Design review of a nanobody against a GreA/GreB domain protein

The target is an Actinomycetes protein containing a transcription elongation factor GreA/GreB C-terminal domain. The site combines an aspartate-rich loop and strand with a neighbouring surface of aromatic residues, leucines and prolines.

Target sequence: MTSSQTVWITPAAHERLQEELATLQQLTDEVADEEGSDENTAAIQRARRARIQEIHDLLVNAVVGEDPPNDGIAEPGMVVTVRFDDDDDTETFLLGVRGAEYGEIEVYSVQSPLGSAIVGARPGEKRTYTLPSGATATVTLLNAVPYGMHAAEDAKADAK

Starting nanobody: QWQLVESGGGLVQAGGSLRLSCTASGFTIRRILMGWYRQTAGNEREWVAFITGRGKPYYADSVKGRFTISRDNAKNTVYLQMNSLKPEDTAVYYCAAGLRADPDIIHWGQGTPVTVSS

Modelled complex:
């Protein structure tokens, strides 16, 4: 049984996963018609089948295009802004599925170190995660808004 | 296709200085946590320094006061100024680029050897 965790993705990301799946299935079907592939080709086909299964699992567990409630809580589908308490720098990112295009915004999953630390936070809450040095990083959630609202605000900001 | 290319390593006498450079291609370092690690034979890579996108540096205790990390975002380059070098600083030095939100993902350079003779 592969992972059954629910993931949030945009319609564009969902469409791109479906396109990748179709491409991989076509490539796998072409080699299956040839049978008796060498060892290198067999390794490539195993990797393709593994990716196909991964995409199937993502698509089965996906929540597509529905914004989360606009309640300020960091959760999948939210664009969050955090402050790094050590240098007061900020980062704005979408809690979503990496590798899909969402414009210029950075995307991190809820399973990334920062993503997992910030999920469930309300504005003003501090959360921690571990840096490669072994040191603890502290962030403060400044803002969380649904992706649909952020995209509209981005368009206004760019127009200024 | 993130690529990192280090330069500036070599042989230097104890007490001397070297400046390492790492130039990135395929991405901009502006928002990237950039850093240096080093590795001696038979050991795991050891963290040396990080610098944030805003330029705040962090150092391992073994190099504080002797090494300075800096970045030049316009040249897409990060530097490690190594002063007061000791034989125990002898290592292969690797440039590292990491995401601040996902620091378990690290892109590595090929490394530049530094030898500090007694």
């Amino acid at each position: 049984m592969t992972s059954s965790q629910t993931v949030w993705i945009t319609p564009a990301a969902h469409e791109r996963l479906q396109e990748e799946l179709a491409t991989l299935q076509q490539l796998t079907d072409e080699v299956a018609d040839e049978e008796g592939s060498d060892e290198n080709t067999a390794a490539i086909q195993r990797a393709r089948r593994a990716r196909i299964q991964e995409i199937h699992d993502l698509l089965v567990n996906a929540v597509v295009g529905e914004d989360p409630p606009n309640d300020g809580i960091a959760e999948p589908g939210m664009v969050v802004t955090v402050r790094f308490d050590d240098d007061d720098d900020t980062e704005t990112f979408l809690l979503g599925v990496r590798g899909a295009e969402y414009g210029e915004i950075e995307v991190y999953s809820v399973q990334s170190p920062l993503g997992s630390a910030i999920v469930g936070a309300r504005p003003g809450e501090k959360r921690t995660y571990t840096l490669p040095s072994g040191a603890t990083a502290t962030v403060t959630l400044l803002n969380a808004v649904p992706y649909g609202m952020h995209a509209a605000e981005d368009a206004k900001a760019d127009a200024k | 296709q993130w690529q990192l290319v280090e330069s500036g390593g070599g042989l230097v006498q104890a007490g001397g200085s070297l400046r390492l450079s790492c130039t990135a291609s395929g991405f901009t370092i502006r928002r990237i946590l950039m850093g240096w690690y080093r590795q001696t034979a038979g050991n795991e890579r050891e963290w040396v320094a990080f610098i944030t996108g805003r330029g705040k540096p962090y150092y391992a205790d073994s190099v504080k006061g002797r090494f300075t990390i800096s970045r030049d975002n316009a040249k897409n380059t990060v530097y490690l100024q190594m002063n007061s070098l000791k034989p125990e600083d002898t290592a292969v030095y690797y440039c590292a680029a990491g995401l601040r939100a996902d620091p378990d993902i690290i892109h590595w350079g090929q490394g530049t050897p530094v030898t500090v003779s007694s």

Numbering runs sequentially along each chain, without an antibody scheme. Every structure is predicted, and every effect rests on a computed assessment of the interface rather than a measurement.

The nanobody's CDR2 meets target D86, D87 and D89, while CDR3 lies across target F84, Y108, P113, L114, Y129 and P132. Each variant is built on and compared with the working design, the best so far. All swaps are in the binder.

The first variant is R31A+A101V. Binder R31 grazes target T90, while A101 rests against target Y108 and L114 and shares a backbone hydrogen bond with the latter. The pair is predicted to be very harmful. No reliable pose emerges; branched valine may crowd this close approach, though either swap could be responsible.

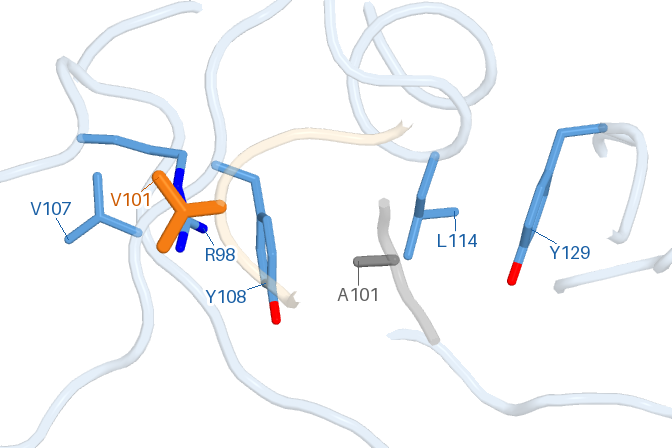
A101V overlaid on the earlier pose near target Y108 and L114, with the old side chain gray, the new one orange and the target blue. Each close-up shows one of several predicted models, with close polar atoms joined by dashes; a bond that most other predictions lack is treated as absent in the text.

In L99S+R100I, the outgoing leucine only brushes target R98 and Y108. The outgoing arginine lies against target F84, forms salt bridges with D86 and D87, and hydrogen bonds through its backbone to Y129. This is a much poorer predicted binder, and it cannot be placed with confidence. Losing the charge that faces the aspartates is a plausible cause.

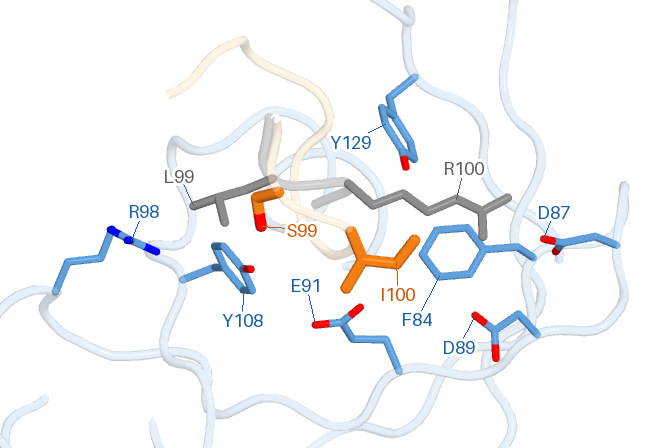
L99S+R100I overlaid on the earlier pose, with target F84, D87 and Y108.

Y58M+A101S replaces a tyrosine that hydrogen bonds to target D86 and the alanine beside target Y108 and L114. Predicted binding is far poorer, with no settled pose. Methionine lacks the hydroxyl and serine adds one in a snug spot, but their effects cannot be separated.

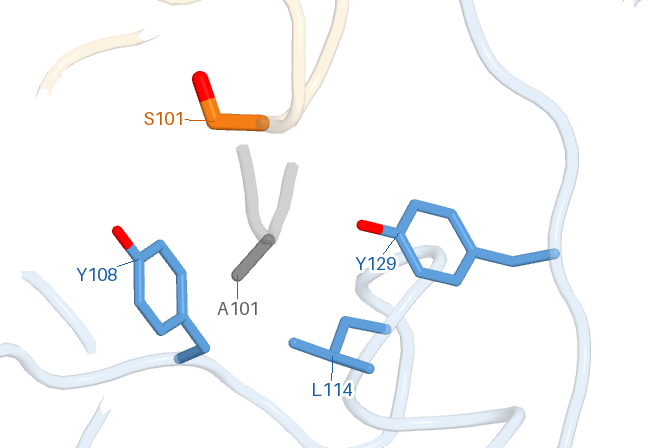
A101S overlaid on the earlier pose, with target Y108, L114 and Y129.

L99R+A101G changes the same alanine, along with the leucine loosely touching target R98 and Y108. It is a better predicted binder and becomes the working design. Binder R99 forms a salt bridge with target E106 and lies against Y108 and R98, despite the latter's like charge. Binder G101 keeps the backbone bond to target L114 and adds one to Y108. The new charge pair and a closer backbone fit may both contribute.

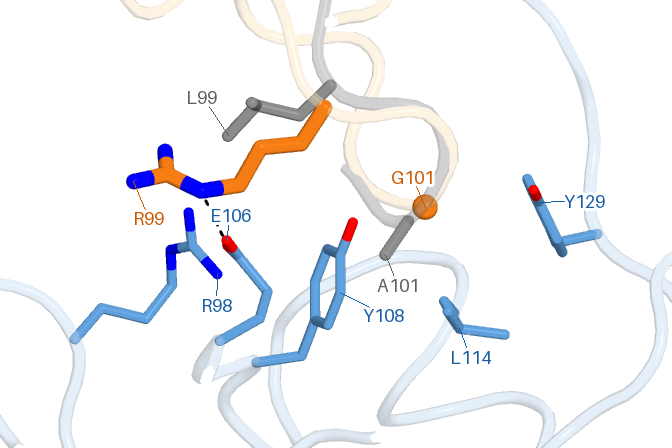
L99R+A101G with target R98, E106, Y108 and L114.

R31H+R100S replaces two arginines, one skimming target T90 and the other engaging F84, D86, D87 and Y129. The swaps are predicted to be very harmful and leave the pose uncertain. Binder R100 has far more contacts to lose, making it the likelier cause.

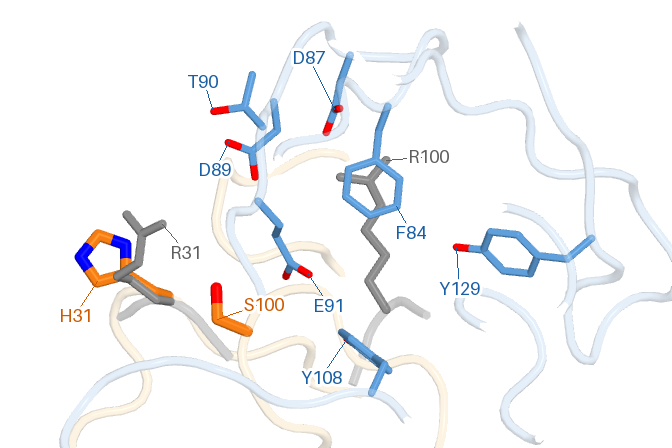
R31H+R100S overlaid on the earlier pose, with target F84, D87 and T90.

Next comes R30S+R99P+G101L. Binder R30 has no lasting contact, R99 pairs with target E106, and G101 bonds to target Y108 and L114. The result is a far poorer predicted binder with no dependable pose. Proline removes a charge and restricts the loop, while leucine may not fit where glycine sits.

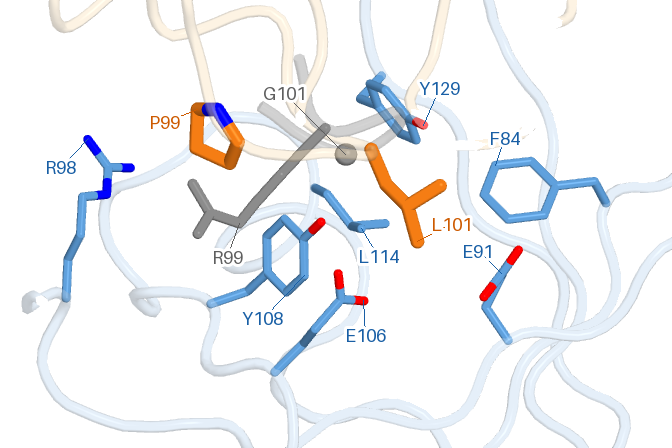
R99P and G101L with target E106, Y108 and L114.

R99L+R100Q+G101A alters the stretch that reaches target E106, the aspartates and L114. Together the swaps are predicted to be very harmful, and no clear pose forms. The sequence differs from the starting nanobody, which does have a defined pose, only by R100Q. This suggests that a neutral polar side chain cannot replace that arginine.

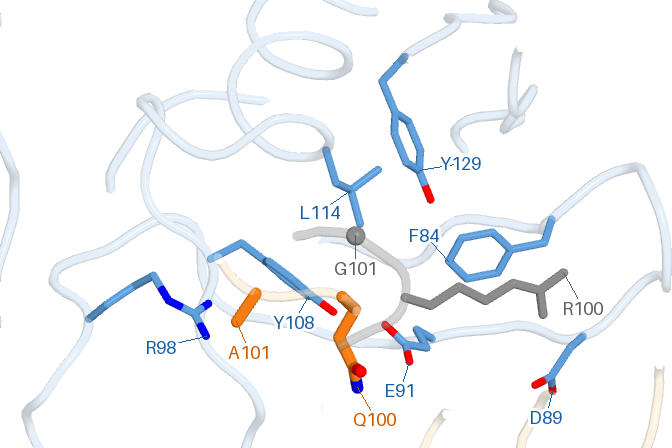
R100Q and G101A overlaid on the earlier pose, with target F84, Y108 and L114.

R99W+R100K exchanges the arginine paired with target E106 and the one paired with D86 and D87. Predicted binding is much poorer, and the placement is unreliable. A positive charge at binder position 100 does not rescue this variant, although the tryptophan could itself be the problem.

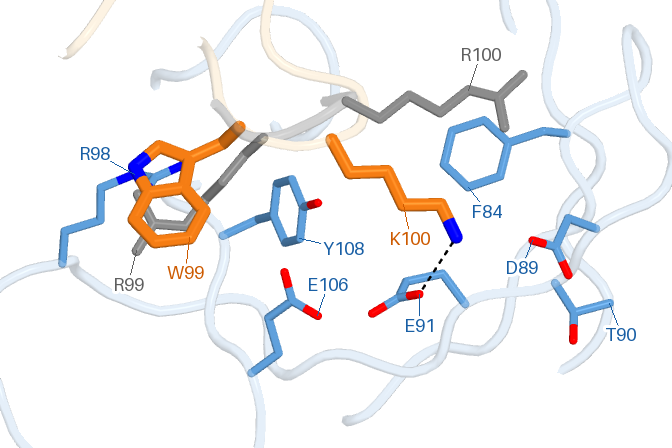
R99W+R100K with target F84, E106 and Y108.

R54K+K56Y+Y58V falls in CDR2, where R54 forms a salt bridge with target D89, K56 touches D87 and Y58 hydrogen bonds to D86. The set is predicted to be helpful and is carried forward. Binder K54 still touches target D89, Y56 lies against D86 and D87, and V58 makes no steady contact. Elsewhere, binder P103 gains target L131, and R100 loses its salt bridge to D86. Packing by the new tyrosine may offset the lost polar bonds, but the contacts do not clearly explain the gain.

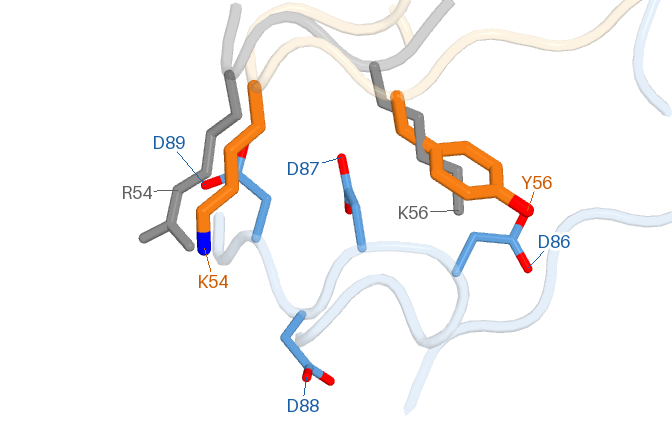
R54K and K56Y with target D86, D87 and D89.

With R99K+R100N+G101S, all three outgoing residues make polar contacts: R99 to target E106 and the V107 backbone, R100 to D87 and Y129, and G101 to Y108 and L114. The variant is a much poorer predicted binder and finds no convincing pose. Disturbing so many adjacent bonds probably unseats the loop.

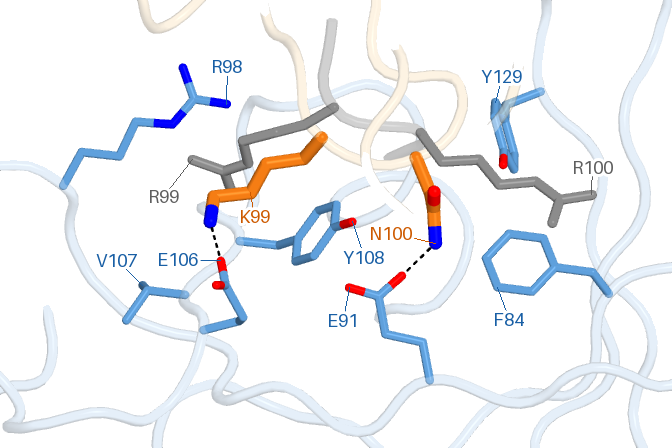
R99K and R100N with target F84, E106, V107 and Y108.

R99K alone replaces the arginine that contacts target E106, V107 and Y108. The swap is predicted to be very harmful. Lysine keeps the E106 salt bridge and Y108 packing but lacks the V107 backbone bond, while binder D102 gains a salt bridge to target R98. Charge alone therefore seems insufficient. Arginine's flat guanidinium group, with its several hydrogen bond donors, probably suits this surface better.

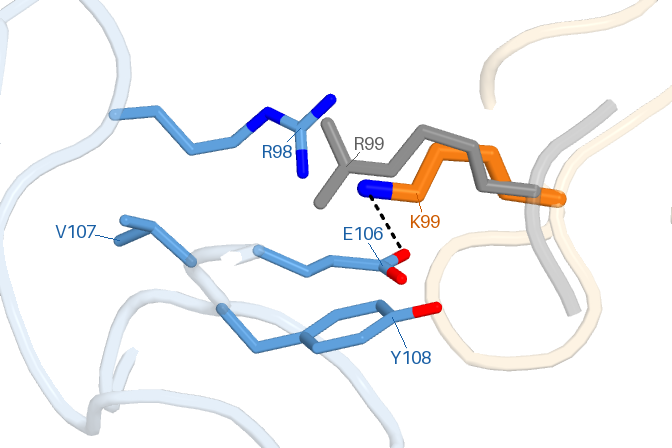
R99K with target R98, E106, V107 and Y108.

G98Y adds a side chain where the binder's glycine has no regular target contact. It gives a better predicted binder, which becomes the working design. Binder Y98 rests on target P132, and binder D104 now touches target P113. Aromatic rings pack well against proline, a likely reason this single swap helps.

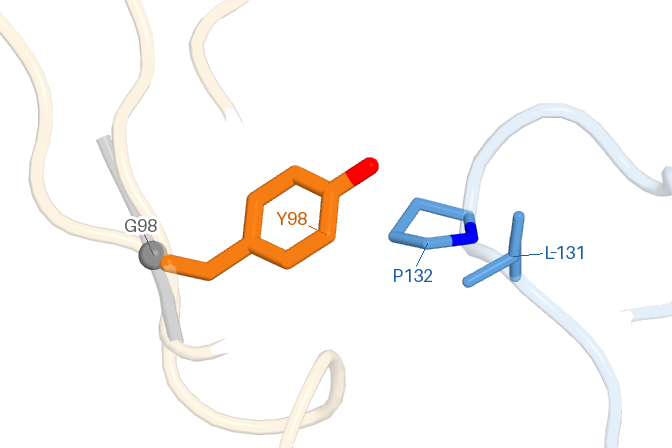
G98Y with target L131 and P132.

R99Y+R100N+P103L replaces the arginines paired with target E106 and D87, plus a proline nestled among target P113, Y129, L131 and P132. Predicted binding is far poorer, without a trustworthy pose. The lost charges could suffice to explain this, so it says little about the proline.

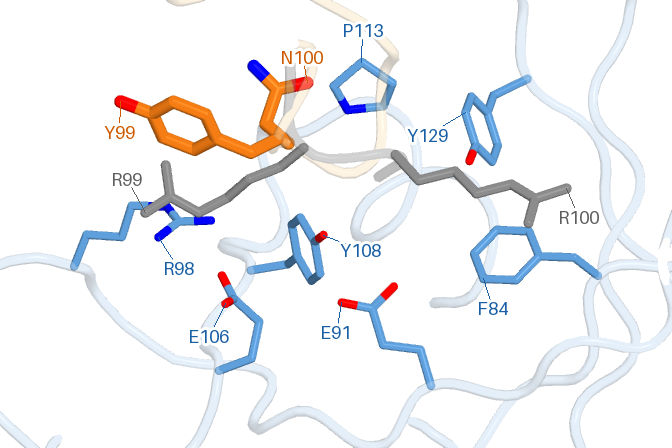
R99Y and R100N overlaid on the earlier pose, with target F84, E106 and Y108.

In D102W, the original aspartate sits against target Y108 and S112. The swap is predicted to be very harmful, and the complex loses its defined pose. Tryptophan is probably too bulky here, though the aspartate may also help shape the loop.

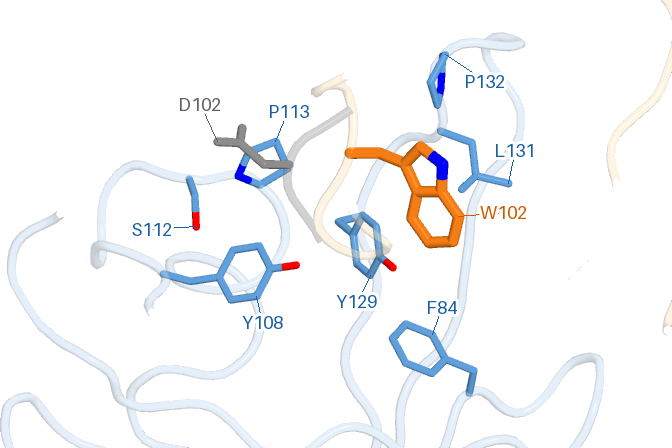
D102W with target Y108, S112 and P113.

Y98I+R99K+D104A changes residues touching target P132, E106 and P113, respectively. This is a much poorer predicted binder. Binder I98 and A104 make no persistent contacts, while K99 retains target E106 and Y108. Since R99K is very harmful alone in the predictions, the cost of the other two swaps is unknown.

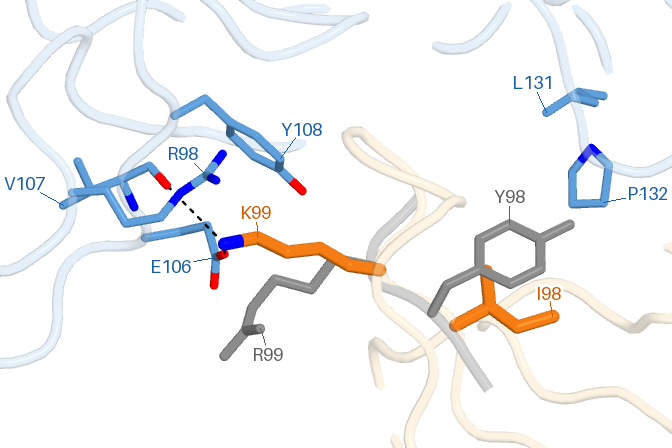
Y98I and R99K with target E106, Y108 and P132.

R100I+G101S replaces the arginine that meets target F84, D87 and Y129, and the glycine bonded to target Y108 and L114. Predicted binding is far poorer, and the nanobody's placement is uncertain. Isoleucine cannot form the salt bridge and serine may crowd the backbone contact, so either could contribute.

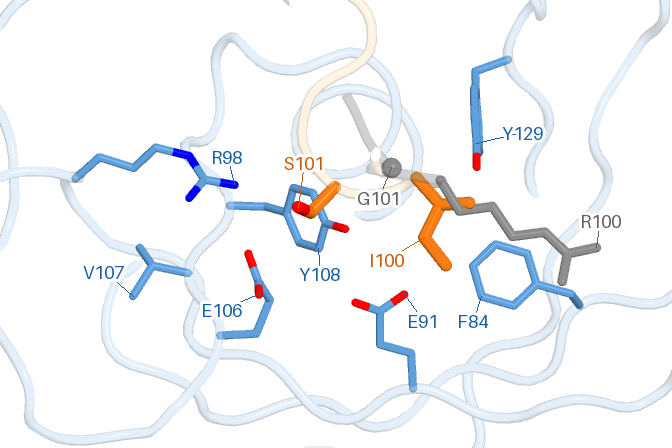
R100I+G101S overlaid on the earlier pose, with target F84, Y108 and Y129.

K54R+Y56K+G101A restores three starting residues. Beforehand, binder K54 touches target D87 and D89, Y56 covers D86 and D87, and G101 bonds to Y108 and L114. The reversal is predicted to be very harmful. Binder R54 bonds to the target D86 backbone, K56 loses contact, and A101 touches Y108 and L114 without either hydrogen bond. Binder W47, F50 and T52 also shed contacts, suggesting a wider shift that cannot be assigned to one swap.

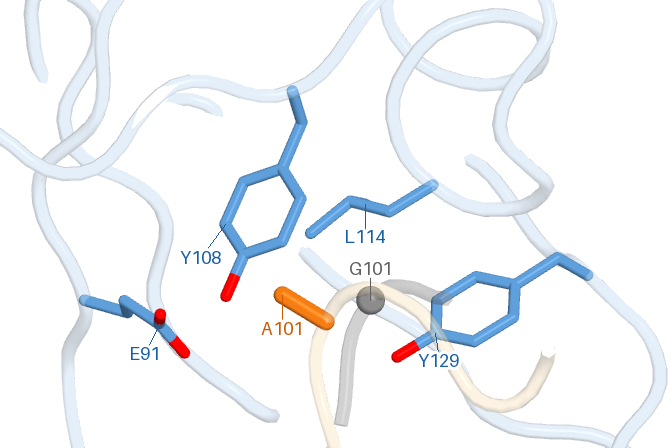
G101A with target Y108, L114 and Y129.

The best design overall carries R54K+K56Y+Y58V+G98Y+L99R+A101G. It is a far better predicted binder than the starting nanobody, and its interface is modelled with moderate confidence.

Final nanobody: QWQLVESGGGLVQAGGSLRLSCTASGFTIRRILMGWYRQTAGNEREWVAFITGKGYPVYADSVKGRFTISRDNAKNTVYLQMNSLKPEDTAVYYCAAYRRGDPDIIHWGQGTPVTVSS

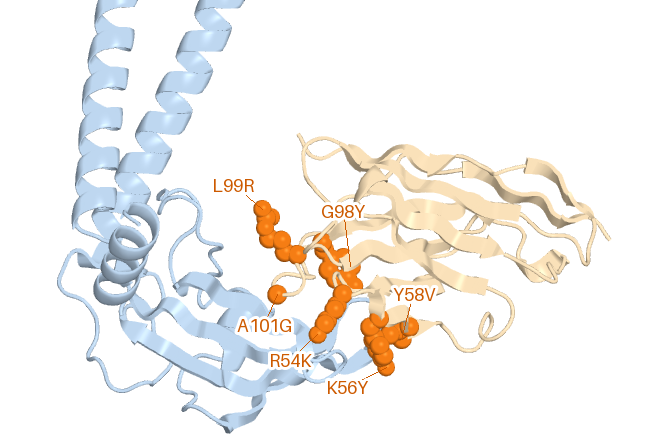
The whole final complex, with the target pale blue, the binder pale orange and the side chains that differ from the start as orange spheres.

The predictions favor an interface carried by CDR3, with arginine at binder position 99 facing target E106 and Y108, and another at 100 facing target D87 and F84. They favor glycine at 101, whose backbone bonds to target Y108 and L114, and tyrosine at 98 against target P132. Binder P103 sits among target P113, Y129, L131 and P132, though its own contribution is untested. In CDR2, K54, Y56 and V58 are favored as a set, with the first two lying against the target's aspartates. The swaps to avoid are lysine at 99 and tryptophan at 102, each predicted to be very harmful alone. Every variant that replaces R100 or swaps in anything but glycine at 101 is also a far poorer predicted binder, although each carries other swaps too.